# Substitutions in a nanobody against a HIT-like protein

The target is a HIT-like protein from Stappiaceae: MSKCVFCEIAEGRLEPDAKVYENESVIAFFDRGAIAPYHTLVVPKRHSTNIFDIHEDDLIAVTRAIKHICLMYKERLGIADIQIVSSNGKEAQQDAFHTHFHVVPRHKGDGQDIVWTPDPTLSAKNEEFLARLNGT

The starting binder is a nanobody of 116 residues: QVQLQESGGGLVQPGGSLRLSCAASGDISSFSIMGWYRQSPGKQRELVATIFSRGDTYHVYSVKGRFTISRENAKNAWYLQMNSLKPEDTGVYYCHAEESADSESWGQGTQVTVSS

The site takes in the target's N-terminal stretch, including helical Val5 and Glu8, and loop residues such as Arg13 to Glu15, Asp31 to Gly33, and Gln94 to Phe97. The nanobody meets it with framework residues and all three CDR loops. Numbering runs sequentially along each chain, without an antibody scheme.

Every structure and every effect on binding described here comes from computation, not experiment. Each candidate is built from, and compared with, the best design so far, called the working design.

## 1. I33R and R54Y

The binder's Ile33, in CDR1, packs on target Phe97. Its Arg54, in CDR2, forms a salt bridge with target Asp31 and a hydrogen bond to the backbone of target Gly33.

Predicted binding after I33R and R54Y is far worse than that of the starting design, and both are dropped. The candidate has no reliable pose. Burying a long, charged side chain or losing the salt bridge could each be costly, but their effects cannot be separated.

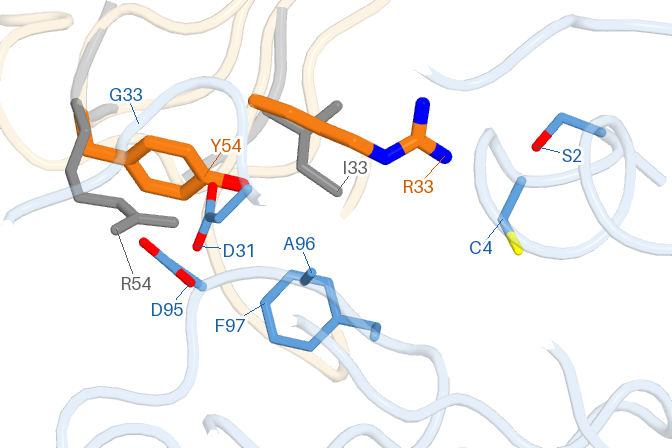
I33R and R54Y are laid onto the starting pose near target Asp31, Gly33, Asp95 and Phe97, with old side chains gray, new ones orange and target residues blue. Dashes in these pictures mark polar contacts in a single prediction; only those that persist from model to model count as bonds in the text.

## 2. S30K and D56P

The binder's Ser30, in CDR1, has no steady target contact. Its Asp56, in CDR2, lies against target Arg32 and Gly33, close to the like charge of target Asp31.

The binder bearing both substitutions is predicted to engage the target more tightly and becomes the working design. Lys30 makes no steady contact, while Pro56 keeps the packing without the charge. Binder Leu47 also reaches target Glu8, and Arg54 stops packing on target Gly33. Relief of repulsion is a plausible cause, though neither substitution is tested alone.

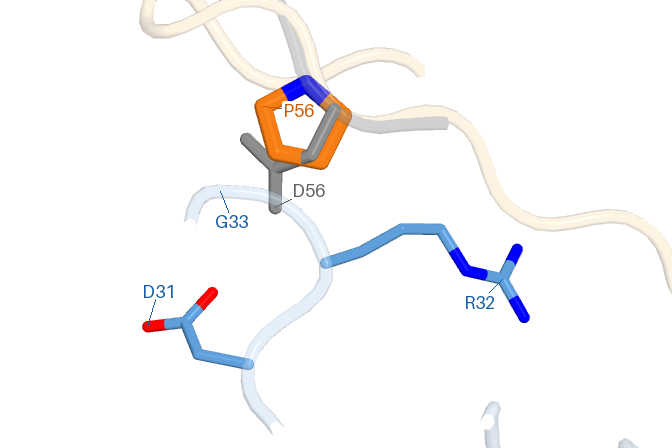
D56P is shown beside target Asp31, Arg32 and Gly33.

## 3. A101E

The binder's Ala101, in CDR3, rests on target Phe97.

The computed effect of A101E is unfavorable, so alanine stays. Glu101 touches target Thr49 instead of Phe97. A long, charged side chain probably makes a poorer partner for the aromatic ring than a methyl group does.

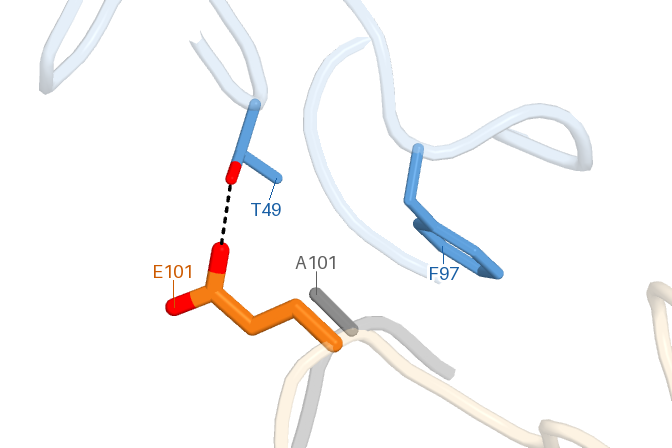
A101E is shown with target Thr49 and Phe97.

## 4. P56E and A101P

The binder's Pro56 packs on target Arg32 and Gly33, and its Ala101 on target Phe97.

Modelled binding after this pair is worse than that of the working design, and neither is kept. Glu56 loses Gly33 and puts a negative charge back near target Asp31, while Pro101 touches target Thr49 and Phe97. Renewed repulsion may contribute, but so may the proline.

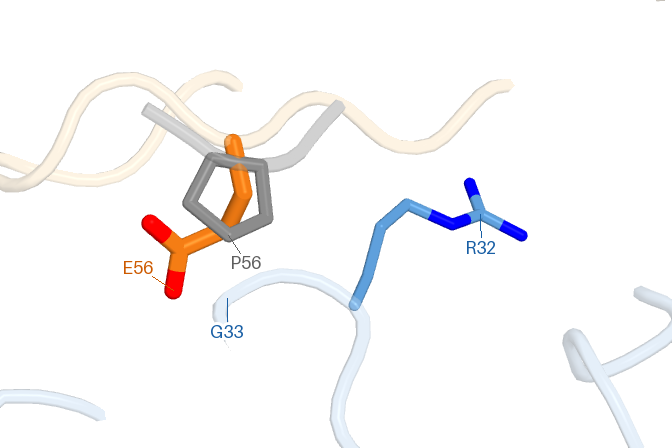
P56E is shown next to target Arg32 and Gly33.

## 5. A101P

Here proline alone replaces the binder's Ala101, which sits against target Phe97.

This candidate is expected to engage the target far less tightly and is discarded. Pro101 still touches Phe97, but binder Tyr37 shifts its packing from target Ser2 to Lys3, Leu47 loses target Glu8, and Pro56 loses target Gly33. Proline's ring may disturb how the nanobody sits. The contacts do not explain why the penalty is milder alongside P56E.

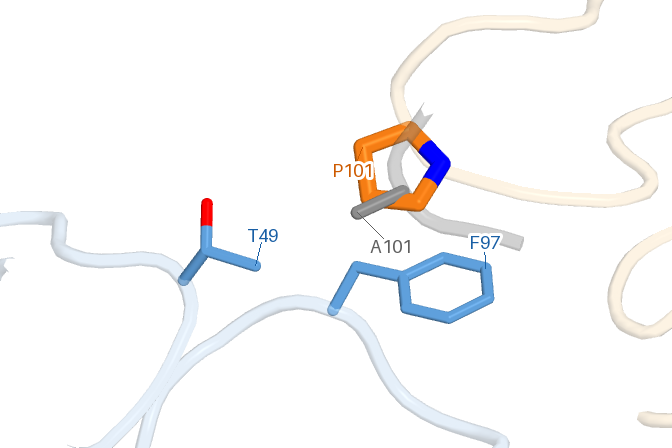
A101P is shown with target Thr49 and Phe97.

## 6. A101V

Valine adds a branched, nonpolar side chain where the binder's Ala101 meets target Phe97.

The prediction for A101V is unfavorable, and the working design stands. Val101 touches target Thr49 and Phe97, but binder Phe52 loses target Asp95 and Pro56 loses target Gly33. Even modest bulk here seems to cost packing elsewhere.

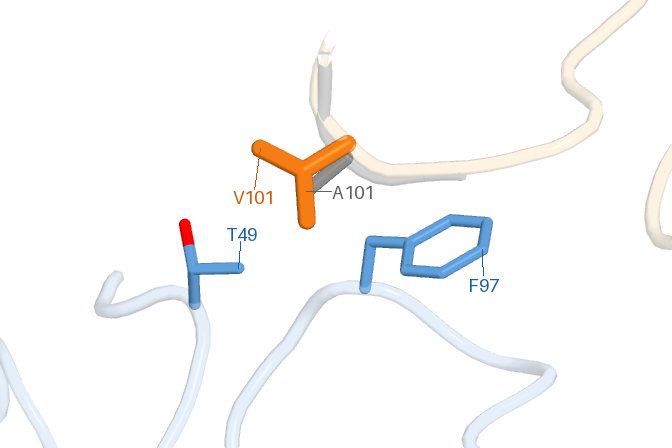
A101V is shown beside target Thr49 and Phe97.

## 7. P56A and Y58D

In CDR2, the binder's Pro56 touches target Arg32 and Gly33, while Tyr58 spreads across target Val5, Ile9, Leu14 and Arg32.

Predicted binding after these substitutions is far worse, and both are set aside. No dependable pose emerges. Trading an aromatic ring for a short acid against a largely hydrophobic patch is the likelier problem, although P56A may share the blame.

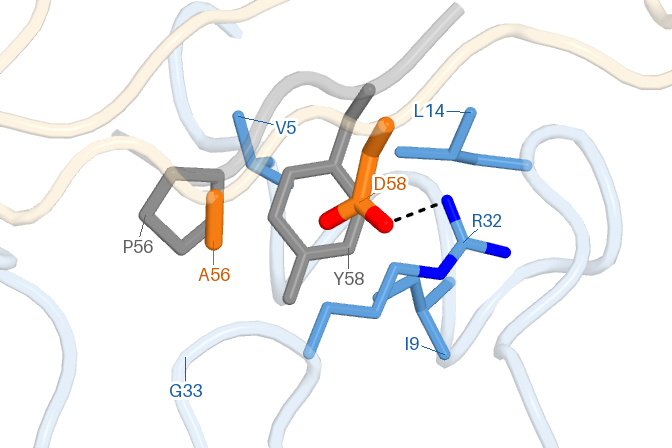
P56A and Y58D are shown with target Val5, Ile9, Leu14, Arg32 and Gly33.

## 8. S32N

The binder's Ser32, in CDR1, packs on target Asp95 and Phe97.

With S32N, the binder is modelled to hold the target less tightly, so serine remains. Asn32 keeps that packing and adds a hydrogen bond to the backbone of target Gln94. The contacts alone do not explain the decline. Perhaps the larger amide is crowded, or its new bond fails to repay the water it sheds.

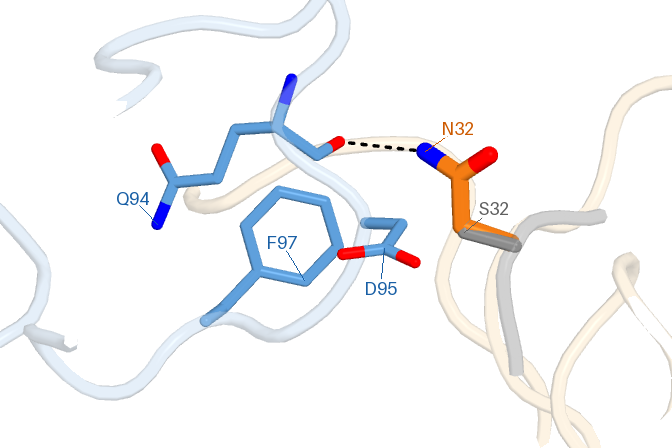
S32N is shown near target Gln94, Asp95 and Phe97.

## 9. I33L and T50D

The binder's Ile33 leans on target Phe97, and its Thr50, in CDR2, on target Val5.

The computed verdict is strongly unfavorable, and neither substitution goes forward. Leu33 leaves Phe97 and only grazes target Asp95, while Asp50 hardly reaches Val5. Leucine's different branching may fit badly, and a carboxylate is a poor neighbor for valine, so either could be responsible.

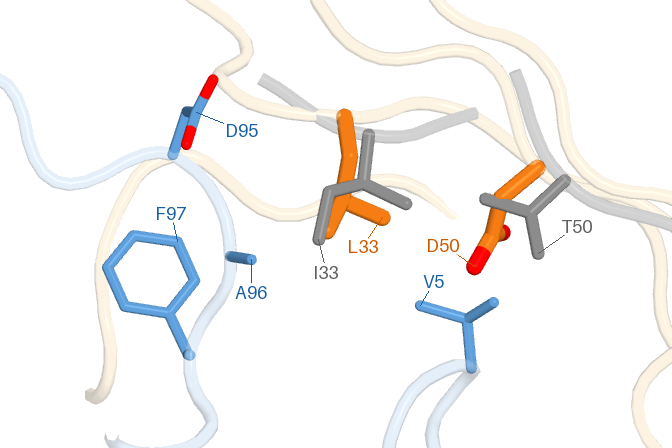
I33L and T50D are shown with target Val5, Asp95, Ala96 and Phe97.

## 10. A101Y

Tyrosine puts an aromatic ring where the binder's Ala101 touches target Phe97.

Binding after A101Y is predicted to be worse, so it is not kept. Tyr101 packs on both Thr49 and Phe97 of the target. Since glutamate, proline, valine and tyrosine all fall short of alanine, small size probably matters more here than added contact.

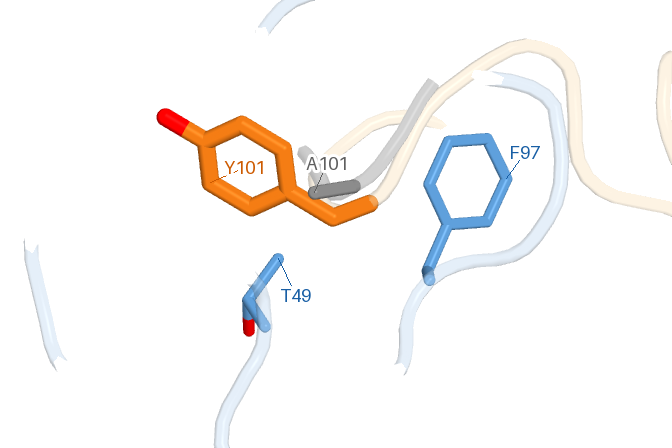
A101Y is shown with target Thr49 and Phe97.

## 11. I33W

Tryptophan replaces the binder's Ile33, which packs against target Phe97.

The candidate is expected to engage the target far less tightly and is dropped. Trp33 retains Phe97, but binder Tyr37 and Trp106 lose target Ser2, and Thr50 loses target Val5. The large ring may wedge the nanobody away from the target's N-terminal stretch.

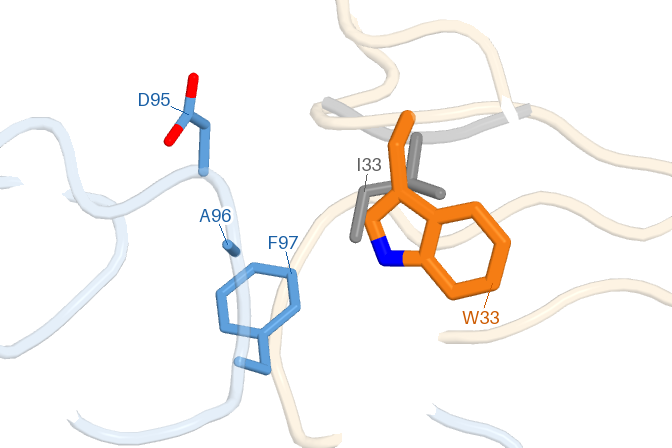
I33W is shown beside target Asp95, Ala96 and Phe97.

## 12. I33N

Asparagine puts a polar amide where the binder's Ile33 rests on target Phe97.

The computed effect is favorable, and I33N joins the working design. Asn33 gives up Phe97 and hydrogen-bonds to the backbone of target Asp95, while binder Tyr58 loses target Ile9. A compact side chain that pairs with the backbone apparently suits this spot better than hydrophobic bulk, consistent with the arginine, leucine and tryptophan candidates.

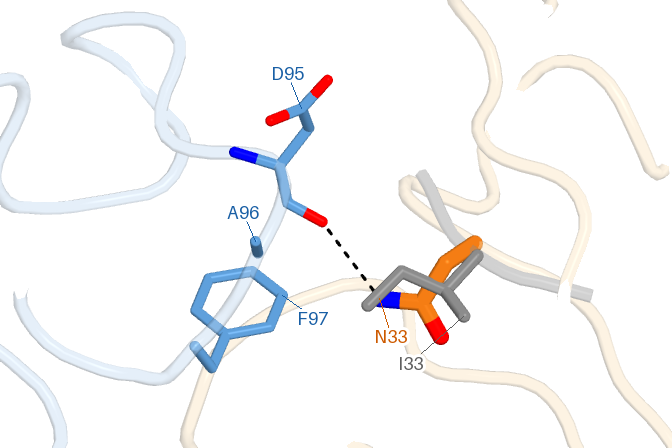
I33N is shown beside target Asp95, Ala96 and Phe97.

## 13. S32A

Alanine removes the hydroxyl of the binder's Ser32, which touches target Asp95 and Phe97.

Predicted binding after S32A is on par with that of the working design, which keeps serine. Ala32 preserves the packing, although binder Lys30 loses a backbone hydrogen bond to target Lys90, and Arg54 loses a salt bridge it has by now formed with target Asp95. Together with S32N, this suggests that smallness matters more than the hydroxyl.

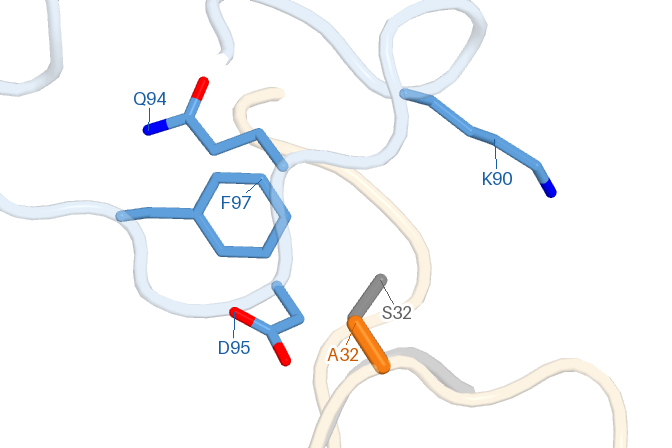
S32A is shown with target Lys90, Gln94, Asp95 and Phe97.

## 14. F52H

The binder's Phe52, in CDR2, packs on target Val5, Asp95 and Ala96.

The binder bearing F52H is modelled to engage the target less tightly, so phenylalanine stays. His52 hydrogen-bonds to the Asp95 backbone and still packs on Asp95 and Ala96, but loses Val5. Binder Arg54 gains a salt bridge with target Asp31 and hydrogen bonds involving target Gly33 and Asp95. These polar gains apparently cannot replace the hydrophobic contact.

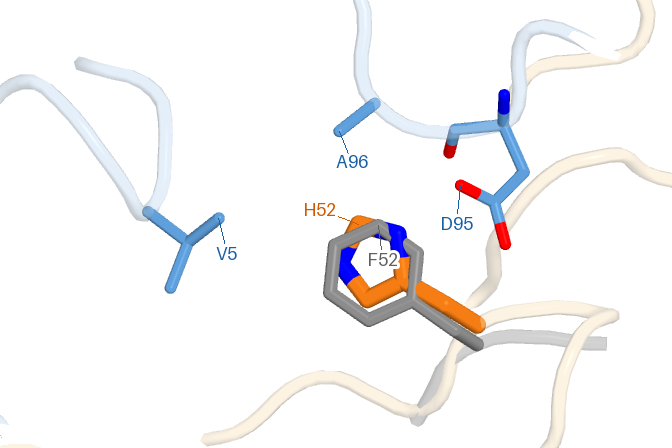
F52H is shown with target Val5, Asp95 and Ala96.

## 15. S53N

The binder's Ser53, in CDR2, only brushes target Asp95 in the working design.

The computed effect of S53N is neutral, and serine is retained. Asn53 makes no steady target contact, so this position probably contributes little in the current pose.

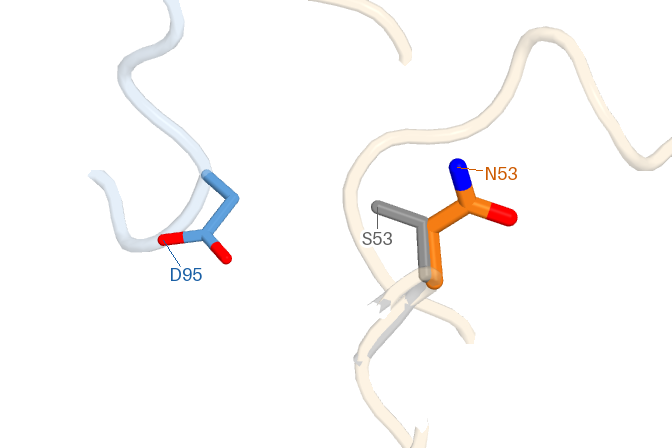
S53N is shown near target Asp95.

## What the target wants from a binder

The best design overall is candidate 12, which carries S30K, I33N and D56P and is predicted to bind far better than the start.

Its sequence is: QVQLQESGGGLVQPGGSLRLSCAASGDISKFSNMGWYRQSPGKQRELVATIFSRGPTYHVYSVKGRFTISRENAKNAWYLQMNSLKPEDTGVYYCHAEESADSESWGQGTQVTVSS

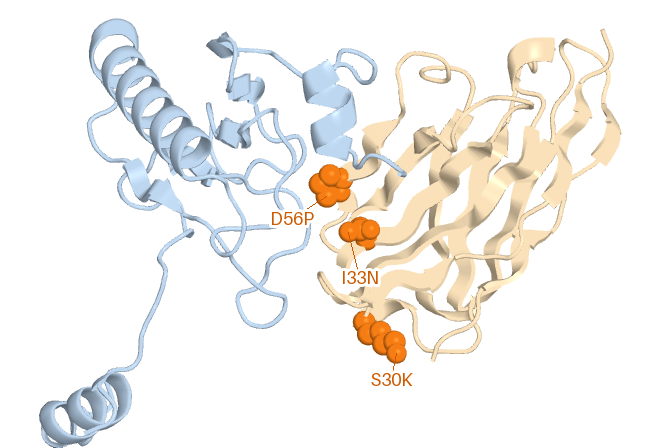
The final complex has the target in pale blue, the binder in pale orange and the side chains that differ from the start as orange spheres.

Around target Asp95 and Phe97, the predictions favor compact binder residues: serine or alanine at 32, alanine at 101, and asparagine at 33 to pair with the Asp95 backbone. Around target Val5 and Leu14, they favor nonpolar packing, supplied by binder Phe52 and Tyr58 with help from Thr50. Near target Asp31 and Arg32, they lean toward an uncharged residue at binder position 56, such as proline. The evidence for positions 50, 56 and 58 comes only from paired substitutions.

The modelled interface also uses binder Arg54 against target Asp95, Tyr37 and Trp106 against target Ser2, and Glu98 against target Phe97, though none is tested alone.

The predictions argue against enlarging binder positions 32 and 101, placing tryptophan at 33 or histidine at 52, and, more tentatively, putting acids at 50, 56 or 58. On this surface, an added contact or hydrogen bond does not by itself mean better predicted binding.